A tyrosine on a strand of the target, a homeodomain-like domain-containing protein from Pseudomonadota, lay against side chains from two helices of a 92-residue minibinder. Structures were computed rather than measured, and the effect of every mutation was inferred from how favorably the modelled interface was judged.

Target sequence: MIIDEVHIPKIPANVAPYVKALGADEAMRLFLSIGGSCIYLPATSTERSVAARTIGEHNVECLAREIGPGYIKIPLARKWVAATMKAKGASHNEIARTLRADVATVRRWFNDENQMSLFRD

Starting binder sequence: MSEEEERREVFRRAGELFAGNPEVLRLLREFFDDEEVFKMLRGFFRMKAKVLAEPDEEERRRTLRNLEEQPPEVLADNAEVRARERRAAAQQ

Here is the predicted structure of the unmutated complex.
Amino acid sequence: MIIDEVHIPKIPANVAPYVKALGADEAMRLFLSIGGSCIYLPATSTERSVAARTIGEHNVECLAREIGPGYIKIPLARKWVAATMKAKGASHNEIARTLRADVATVRRWFNDENQMSLFRD
Amino acid sequence: MSEEEERREVFRRAGELFAGNPEVLRLLREFFDDEEVFKMLRGFFRMKAKVLAEPDEEERRRTLRNLEEQPPEVLADNAEVRARERRAAAQQ
């Protein structure tokens, strides 16, 4: 079951560290802006880096603390983002526009009878 | 494999991958003993192995391209940090 009293979607394992490090709203912004990209999190300093220029020094610091330094692949997390937006009252059209997806695809993601992958990856 | 042996292999692989980029090759030679560069390159090849295992060919190619574009910039950032450290040390 599942979302019967809590208004936050179940968080996939590959998304969870980002939500813990940054909070749901900032994690969502990160996924929407650079989902699917790799970035290198520096071990000791955020002052310089490609990462800081890409996601901001604060986000680099938070992610490095939570995940550890090194290369990471930012999840696309499209289904989690969609589920999170829906829990906040967004329409399927708003979700589709934000994710640059077909409304039919978004509707399929939310069809309980046919959908278990919404919370995978 | 020993850490020194792994370091040599990692830097050799990076030199092969970036053979067409003389600036990268110069930085690889300059920072062979730099621990942060070694960790970065080791992590890069570990991530590349994961990316190559992706079954979707289109996603695999896109992610690989994105990943391989980063080491030149990361190396340049490292070089700048080291230069700043040298200037700071020289002023003491």

Binder helix 3 met target Tyr71 through Met40, Phe44 and Met47. Helix 4 ran along target residues Ser37 to Tyr40 and reached Val50 and Arg53. The starting binder served as the first working design, and each variant was built from, and compared with, the working design of the time.

## Design 1: positions 70 and 77

The pair p.Gln70Ser/p.Asp77Pro was predicted to be severely damaging. In helix 4, Gln70 had hydrogen-bonded to the backbone of target Cys38 and Tyr40, while Asp77 had bonded to the Val50 backbone and formed a salt bridge with Arg53. The replacements lost these bonds. Serine was probably too short, and proline may have distorted the helix.

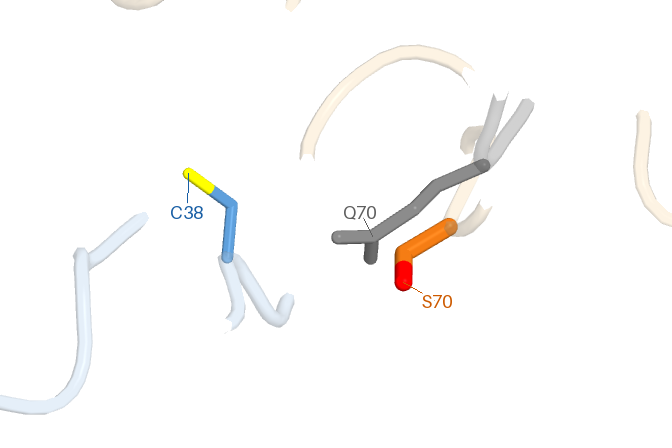
Close-up of p.Gln70Ser near target Cys38, with the old binder laid onto the new pose (old side chain gray, new orange, target blue). In every panel, a dashed line is a polar contact in that particular model; the text follows the consensus of the predictions, so the two can differ.

## Design 2: positions 47 and 73

Prediction indicated that p.Met47Phe/p.Glu73Asp was tolerated, leaving the working design unchanged. Phenylalanine covered the same target residues as methionine: Cys38, Tyr71, Ile72 and Lys73. The shorter Asp73 gave up the salt bridge to target Arg53 without evident net cost.

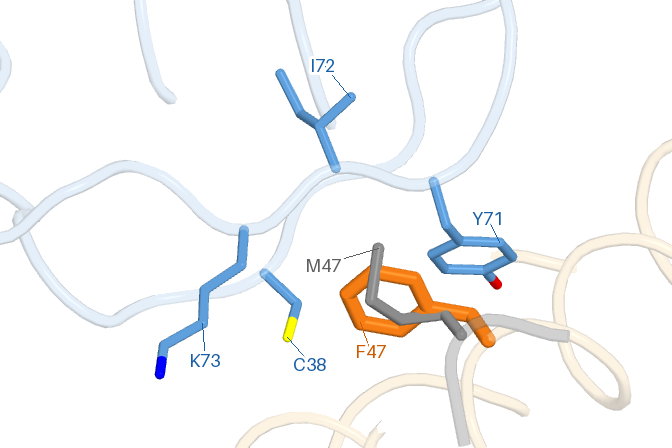
Close-up of p.Met47Phe with target Cys38, Tyr71, Ile72 and Lys73.

## Design 3: positions 44 and 67

Combining p.Phe44Leu/p.Leu67Ala was predicted to be tolerated, and neither mutation was kept. Leu44 still rested against target Tyr71, suggesting that an aromatic ring was dispensable. Ala67 retained Cys38 and Tyr71 as partners and added a backbone hydrogen bond to the tyrosine, perhaps offsetting its smaller size.

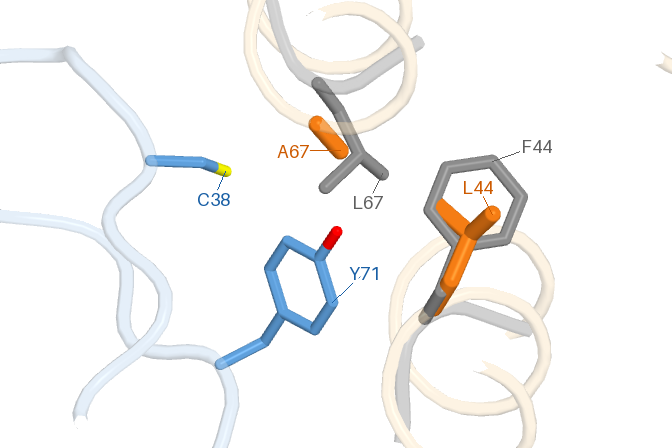
Close-up of p.Phe44Leu/p.Leu67Ala with target Cys38 and Tyr71.

## Design 4: position 32

The mutation p.Phe32Tyr was predicted to be neutral and was not retained. Neither side chain at this binder loop position made sustained contact with the target.

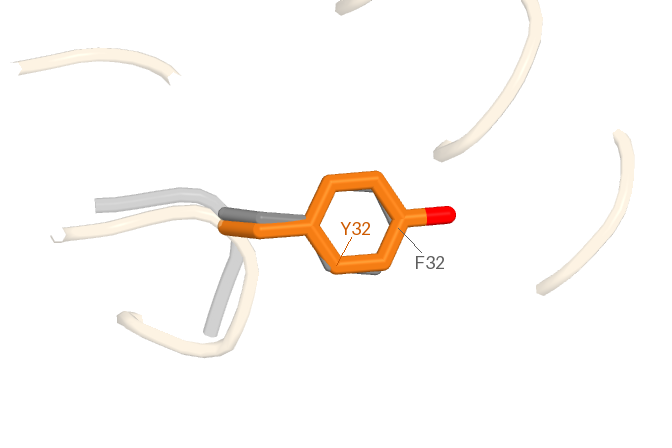
Close-up of p.Phe32Tyr, with no target residue near enough to be drawn.

## Design 5: positions 59 and 71

For p.Glu59Lys/p.Pro71Arg, the predicted effect was severely damaging, and the binder could no longer be placed reliably. Binder Glu59 had formed a salt bridge with target Lys73, whereas Pro71 had only grazed target Tyr71. Repulsion between the lysines was a plausible cause, although the arginine may have contributed.

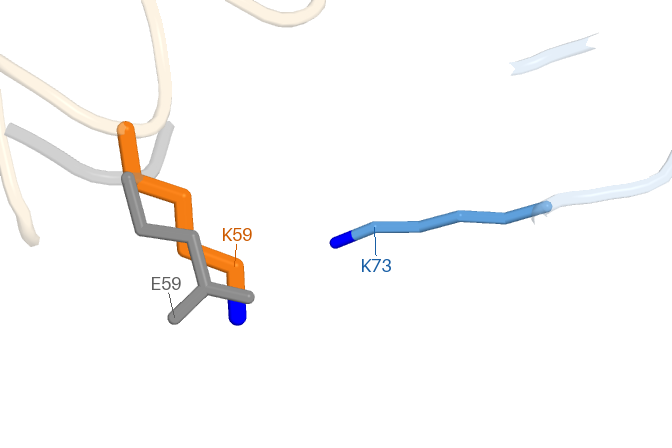
Close-up of p.Glu59Lys with target Lys73.

## Design 6: position 67

On its own, p.Leu67Ile was predicted to be damaging. Isoleucine kept contact with target Cys38 but lost Tyr71. Since both leucine and alanine had reached that ring, branching close to the helix backbone seemed a likelier problem than size.

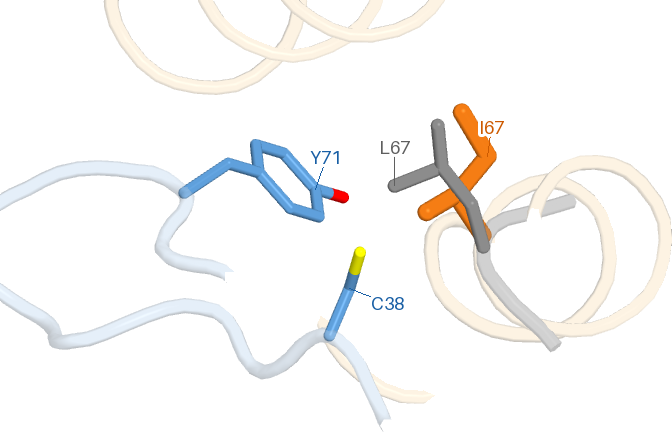
Close-up of p.Leu67Ile with target Cys38 and Tyr71.

## Design 7: positions 66 and 77

The pair p.Asn66Thr/p.Asp77Asn was predicted to be advantageous and became the working design. Like asparagine, Thr66 lay against target Ser37 and hydrogen-bonded to the Cys38 backbone. Asn77 stayed beside target Ser49 but lost the bonds to Val50 and Arg53, while binder Gln70 gained contact with target Ile39. These contacts did not reveal which mutation had helped.

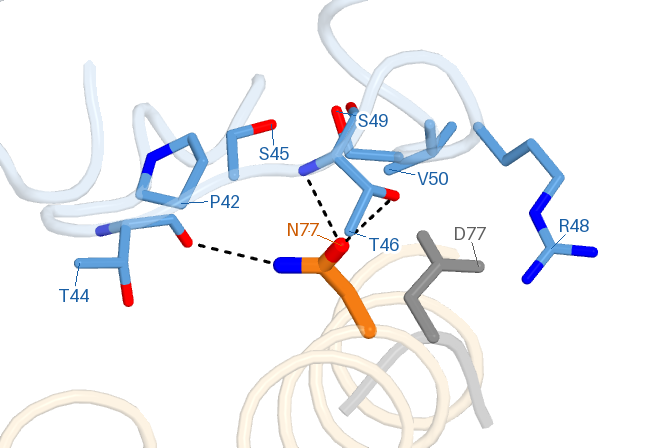
Close-up of p.Asp77Asn with target residues including Arg48, Ser49 and Val50.

## Design 8: position 66

Reversion by p.Thr66Asn was predicted to be damaging, showing that threonine itself contributed. Contacts with target Ser37 and Cys38 persisted, but binder Gln70 no longer reached Ile39. The compact threonine may have seated helix 4 better against the strand.

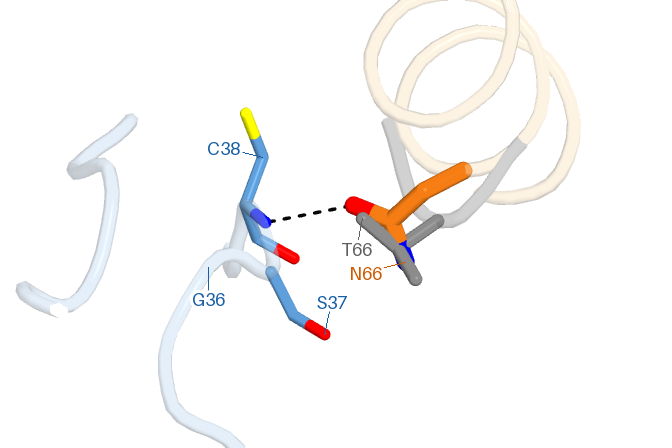
Close-up of p.Thr66Asn with target Gly36, Ser37 and Cys38.

## Design 9: positions 44 and 80

With p.Phe44Gln/p.Glu80Gln, the prediction was severely damaging and yielded no dependable binding arrangement. Binder Glu80 had lacked a lasting target contact, so the likelier cause was a polar amide replacing the hydrophobic Phe44 beside target Tyr71.

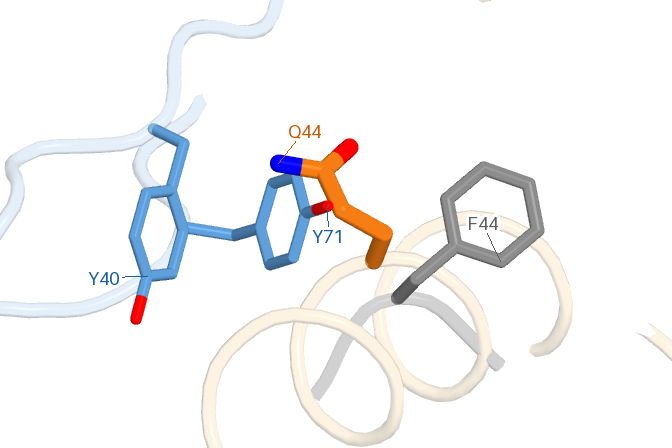
Close-up of p.Phe44Gln with target Tyr40 and Tyr71, the variant laid onto the earlier design's pose.

## Design 10: position 66

The substitution p.Thr66Gln was predicted to be damaging. Its hydrogen bond to target Cys38 survived, but binder Thr63 lost its bond to the Gly36 backbone and its contact with Lys73, and Leu67 left Cys38. The longer side chain may have displaced its neighbours.

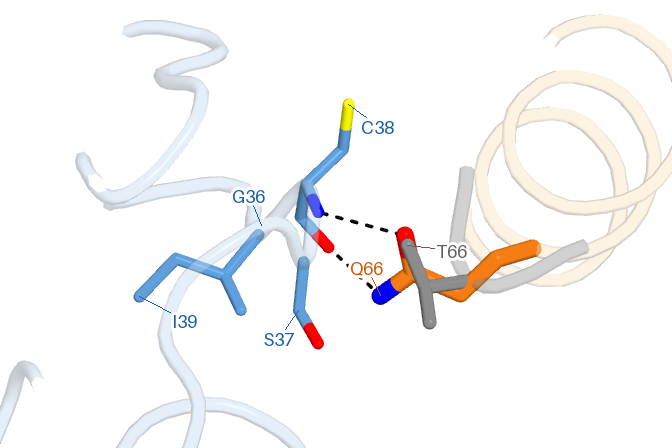
Close-up of p.Thr66Gln with target Gly36, Ser37, Cys38 and Ile39.

## Design 11: position 74

The single mutation p.Val74Ser was predicted to be severely damaging. Serine still touched target Tyr40, but offered the ring less nonpolar surface. Further along helix 4, Thr63 lost target Gly36 and Lys73, and Thr66 lost Ser37, suggesting that a hydrophobic residue at 74 steadied the whole helix.

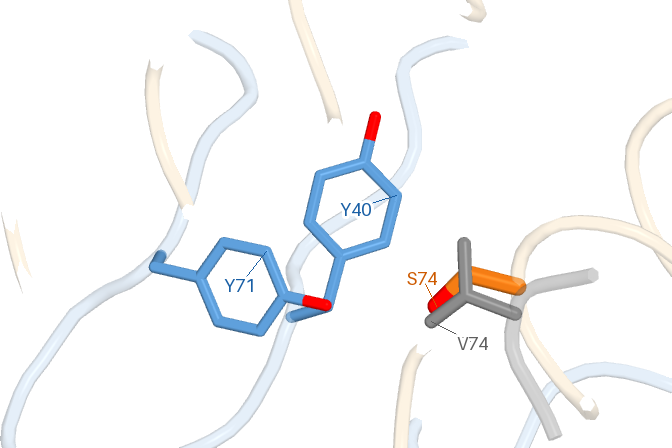
Close-up of p.Val74Ser with target Tyr40 and Tyr71.

## Design 12: positions 36 and 67

Together, p.Glu36Val/p.Leu67Val were predicted to be damaging. Binder position 36, in helix 3, was marginal to the interface before and after. Val67 kept target Cys38 but lost Tyr71, as isoleucine had, supporting the inference that β-branched residues fitted poorly there.

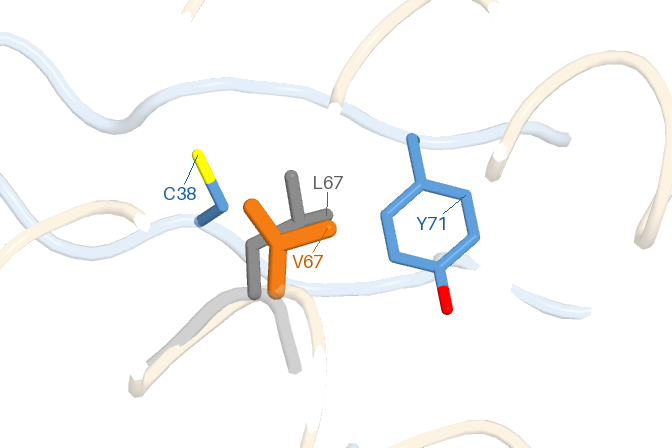
Close-up of p.Leu67Val with target Cys38 and Tyr71.

## Design 13: position 54

For p.Glu54His, the computed effect was severely damaging. This binder loop glutamate had only brushed target Lys73, and histidine made no consistent contact. Binder Thr63 and Thr66 also lost their contacts with target Gly36 and Ser37, respectively. Weaker charge attraction was possible, but the local contacts did not explain so large an effect.

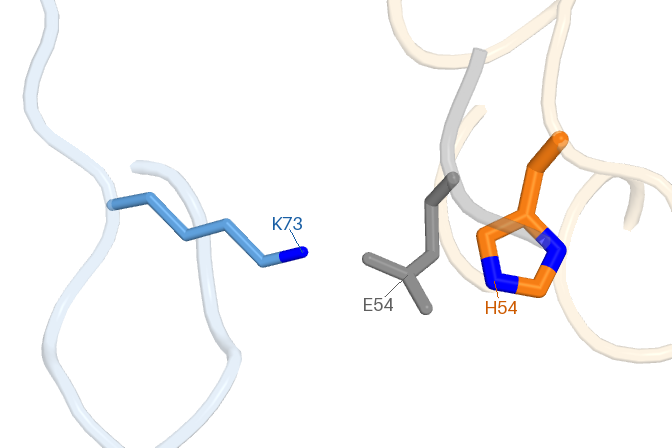
Close-up of p.Glu54His with target Lys73.

## Design 14: position 73

The mutation p.Glu73Ala was predicted to be advantageous and was carried forward. Alanine preserved contact with target Val50 while giving up the salt bridge to Arg53. In this new working design, binder Asn77 touched Val50 and hydrogen-bonded to Arg53. Alanine may have left room for that arrangement, or helped through its preference for helices.

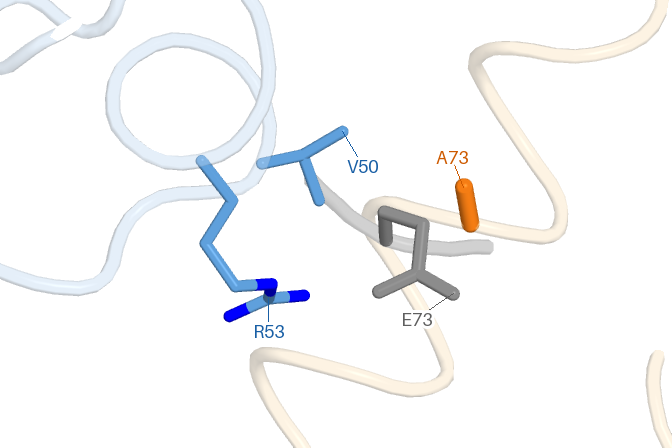
Close-up of p.Glu73Ala with target Val50 and Arg53.

## Design 15: positions 44 and 47

The combination p.Phe44Arg/p.Met47Phe was predicted to be severely damaging, with no trustworthy placement of the binder. Both original residues had covered target Tyr71. Because Phe47 had been tolerated in design 2, suspicion fell on the charged Arg44 at this hydrophobic contact.

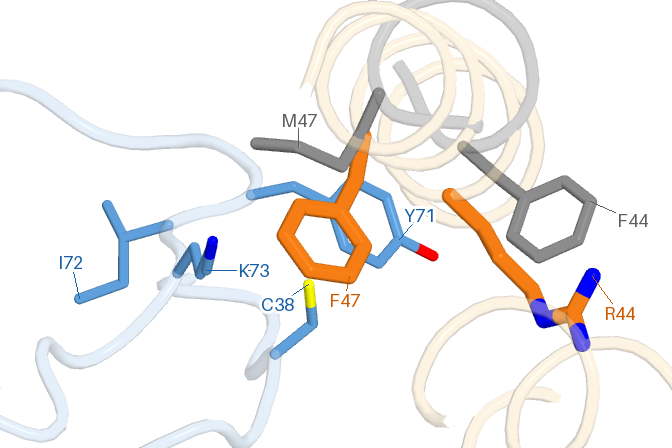
Close-up of p.Phe44Arg/p.Met47Phe with target Cys38, Tyr71, Ile72 and Lys73, the variant laid onto the earlier design's pose.

## Design 16: position 66

Introducing p.Thr66Ile was predicted to be severely damaging. Isoleucine still met target Ser37 but, lacking a hydroxyl, lost the hydrogen bond to Cys38. Binder Thr63 also lost Gly36, and Met47 lost Ile72. The exposed backbone of this target strand appeared to need a polar partner.

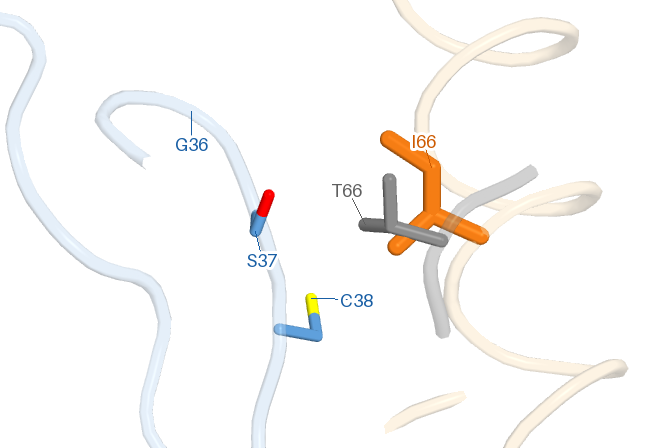
Close-up of p.Thr66Ile with target Gly36, Ser37 and Cys38.

## Design 17: positions 74 and 77

The pair p.Val74Leu/p.Asn77Leu was predicted to be tolerated but was not adopted. Leu74 reached target Val50 as well as Tyr40, and Leu77 lay against Ser49 and Val50. The added nonpolar contact may have balanced the loss of hydrogen bonds from binder Asn77 to Arg53 and from Gln70 to Tyr40.

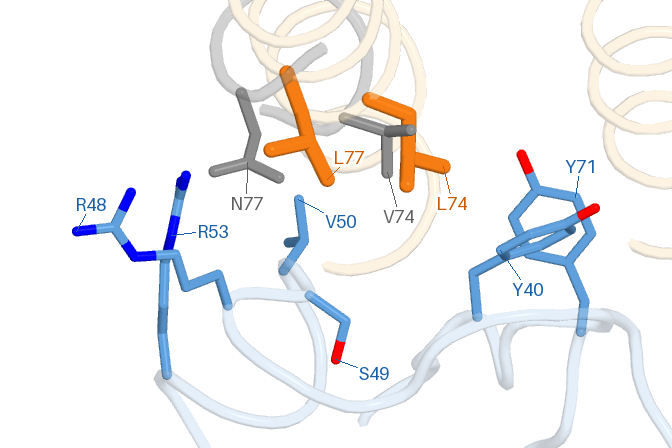
Close-up of p.Val74Leu/p.Asn77Leu with target residues including Tyr40, Ser49, Val50 and Arg53.

## Design 18: positions 66 and 77

Prediction classed p.Thr66Asn/p.Asn77Glu as damaging. Asn66 kept threonine's target contacts, and Glu77 exchanged Val50 for Ser49 and formed a salt bridge with Arg53. Asn66 alone had been unfavorable in design 8, so glutamate's own effect remained uncertain, but its salt bridge did not rescue the pair.

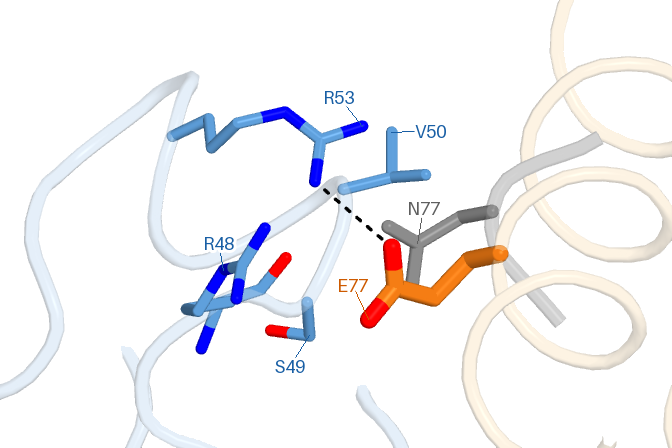
Close-up of p.Asn77Glu with target Arg48, Ser49, Val50 and Arg53.

## Design 19: positions 66 and 77

The combination p.Thr66Tyr/p.Asn77Val was predicted to be severely damaging. Tyr66 lay over target Gly36 and Ser37 without bonding to Cys38, and Val77 kept Val50 but lost Arg53. Binder Met47 also withdrew from target Cys38 and Ile72. The result resembled that of Ile66, although the mutations could not be separated.

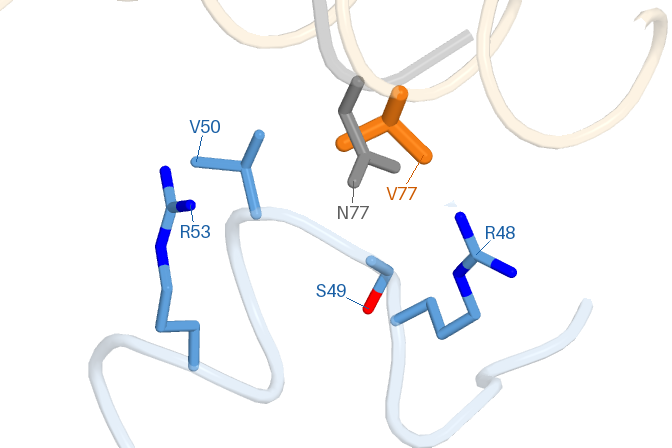
Close-up of p.Asn77Val with target Arg48, Ser49, Val50 and Arg53.

## Requirements of the target

Design 14, carrying p.Asn66Thr/p.Glu73Ala/p.Asp77Asn, was the best overall. Its interface was confidently modelled and was predicted to be far more favorable than that of the starting binder.

Final binder sequence: MSEEEERREVFRRAGELFAGNPEVLRLLREFFDDEEVFKMLRGFFRMKAKVLAEPDEEERRRTLRTLEEQPPAVLANNAEVRARERRAAAQQ

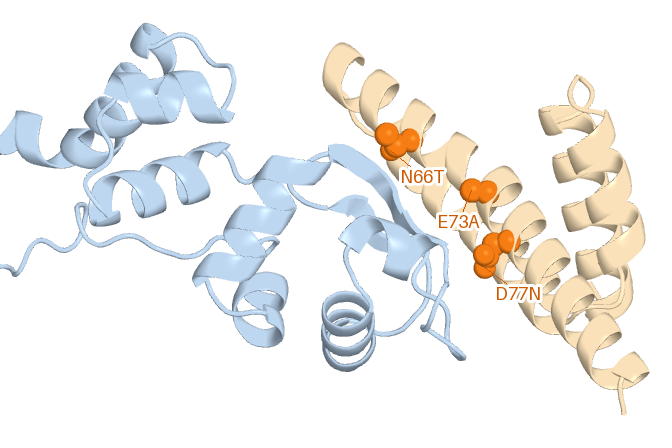
The whole final complex, with the target pale blue, the binder pale orange and side chains differing from the start as orange spheres.

The predictions favored hydrophobic cover for the target's tyrosines: binder Met40, Phe44, Met47 and Leu67 around Tyr71, and Val74 against Tyr40. Leucine at 44 or 74, phenylalanine at 47 and alanine at 67 were tolerated within paired mutations. Along the target backbone from Gly36 to Tyr40, the favored design supplied hydrogen bonds from Thr63, Thr66 and Gln70, with threonine the best residue tried at 66. Near target Val50 and Arg53, the predictions preferred Ala73 alongside Asn77 and did not require a salt bridge, whereas near target Lys73 they supported keeping Glu54 and Glu59.

The predictions argued against serine at binder position 74, β-branching at 67, bulky residues at 66 and histidine at 54. On the less certain evidence of paired mutations, they also disfavored polar or charged residues at 44, lysine at 59, serine at 70 and proline at 77.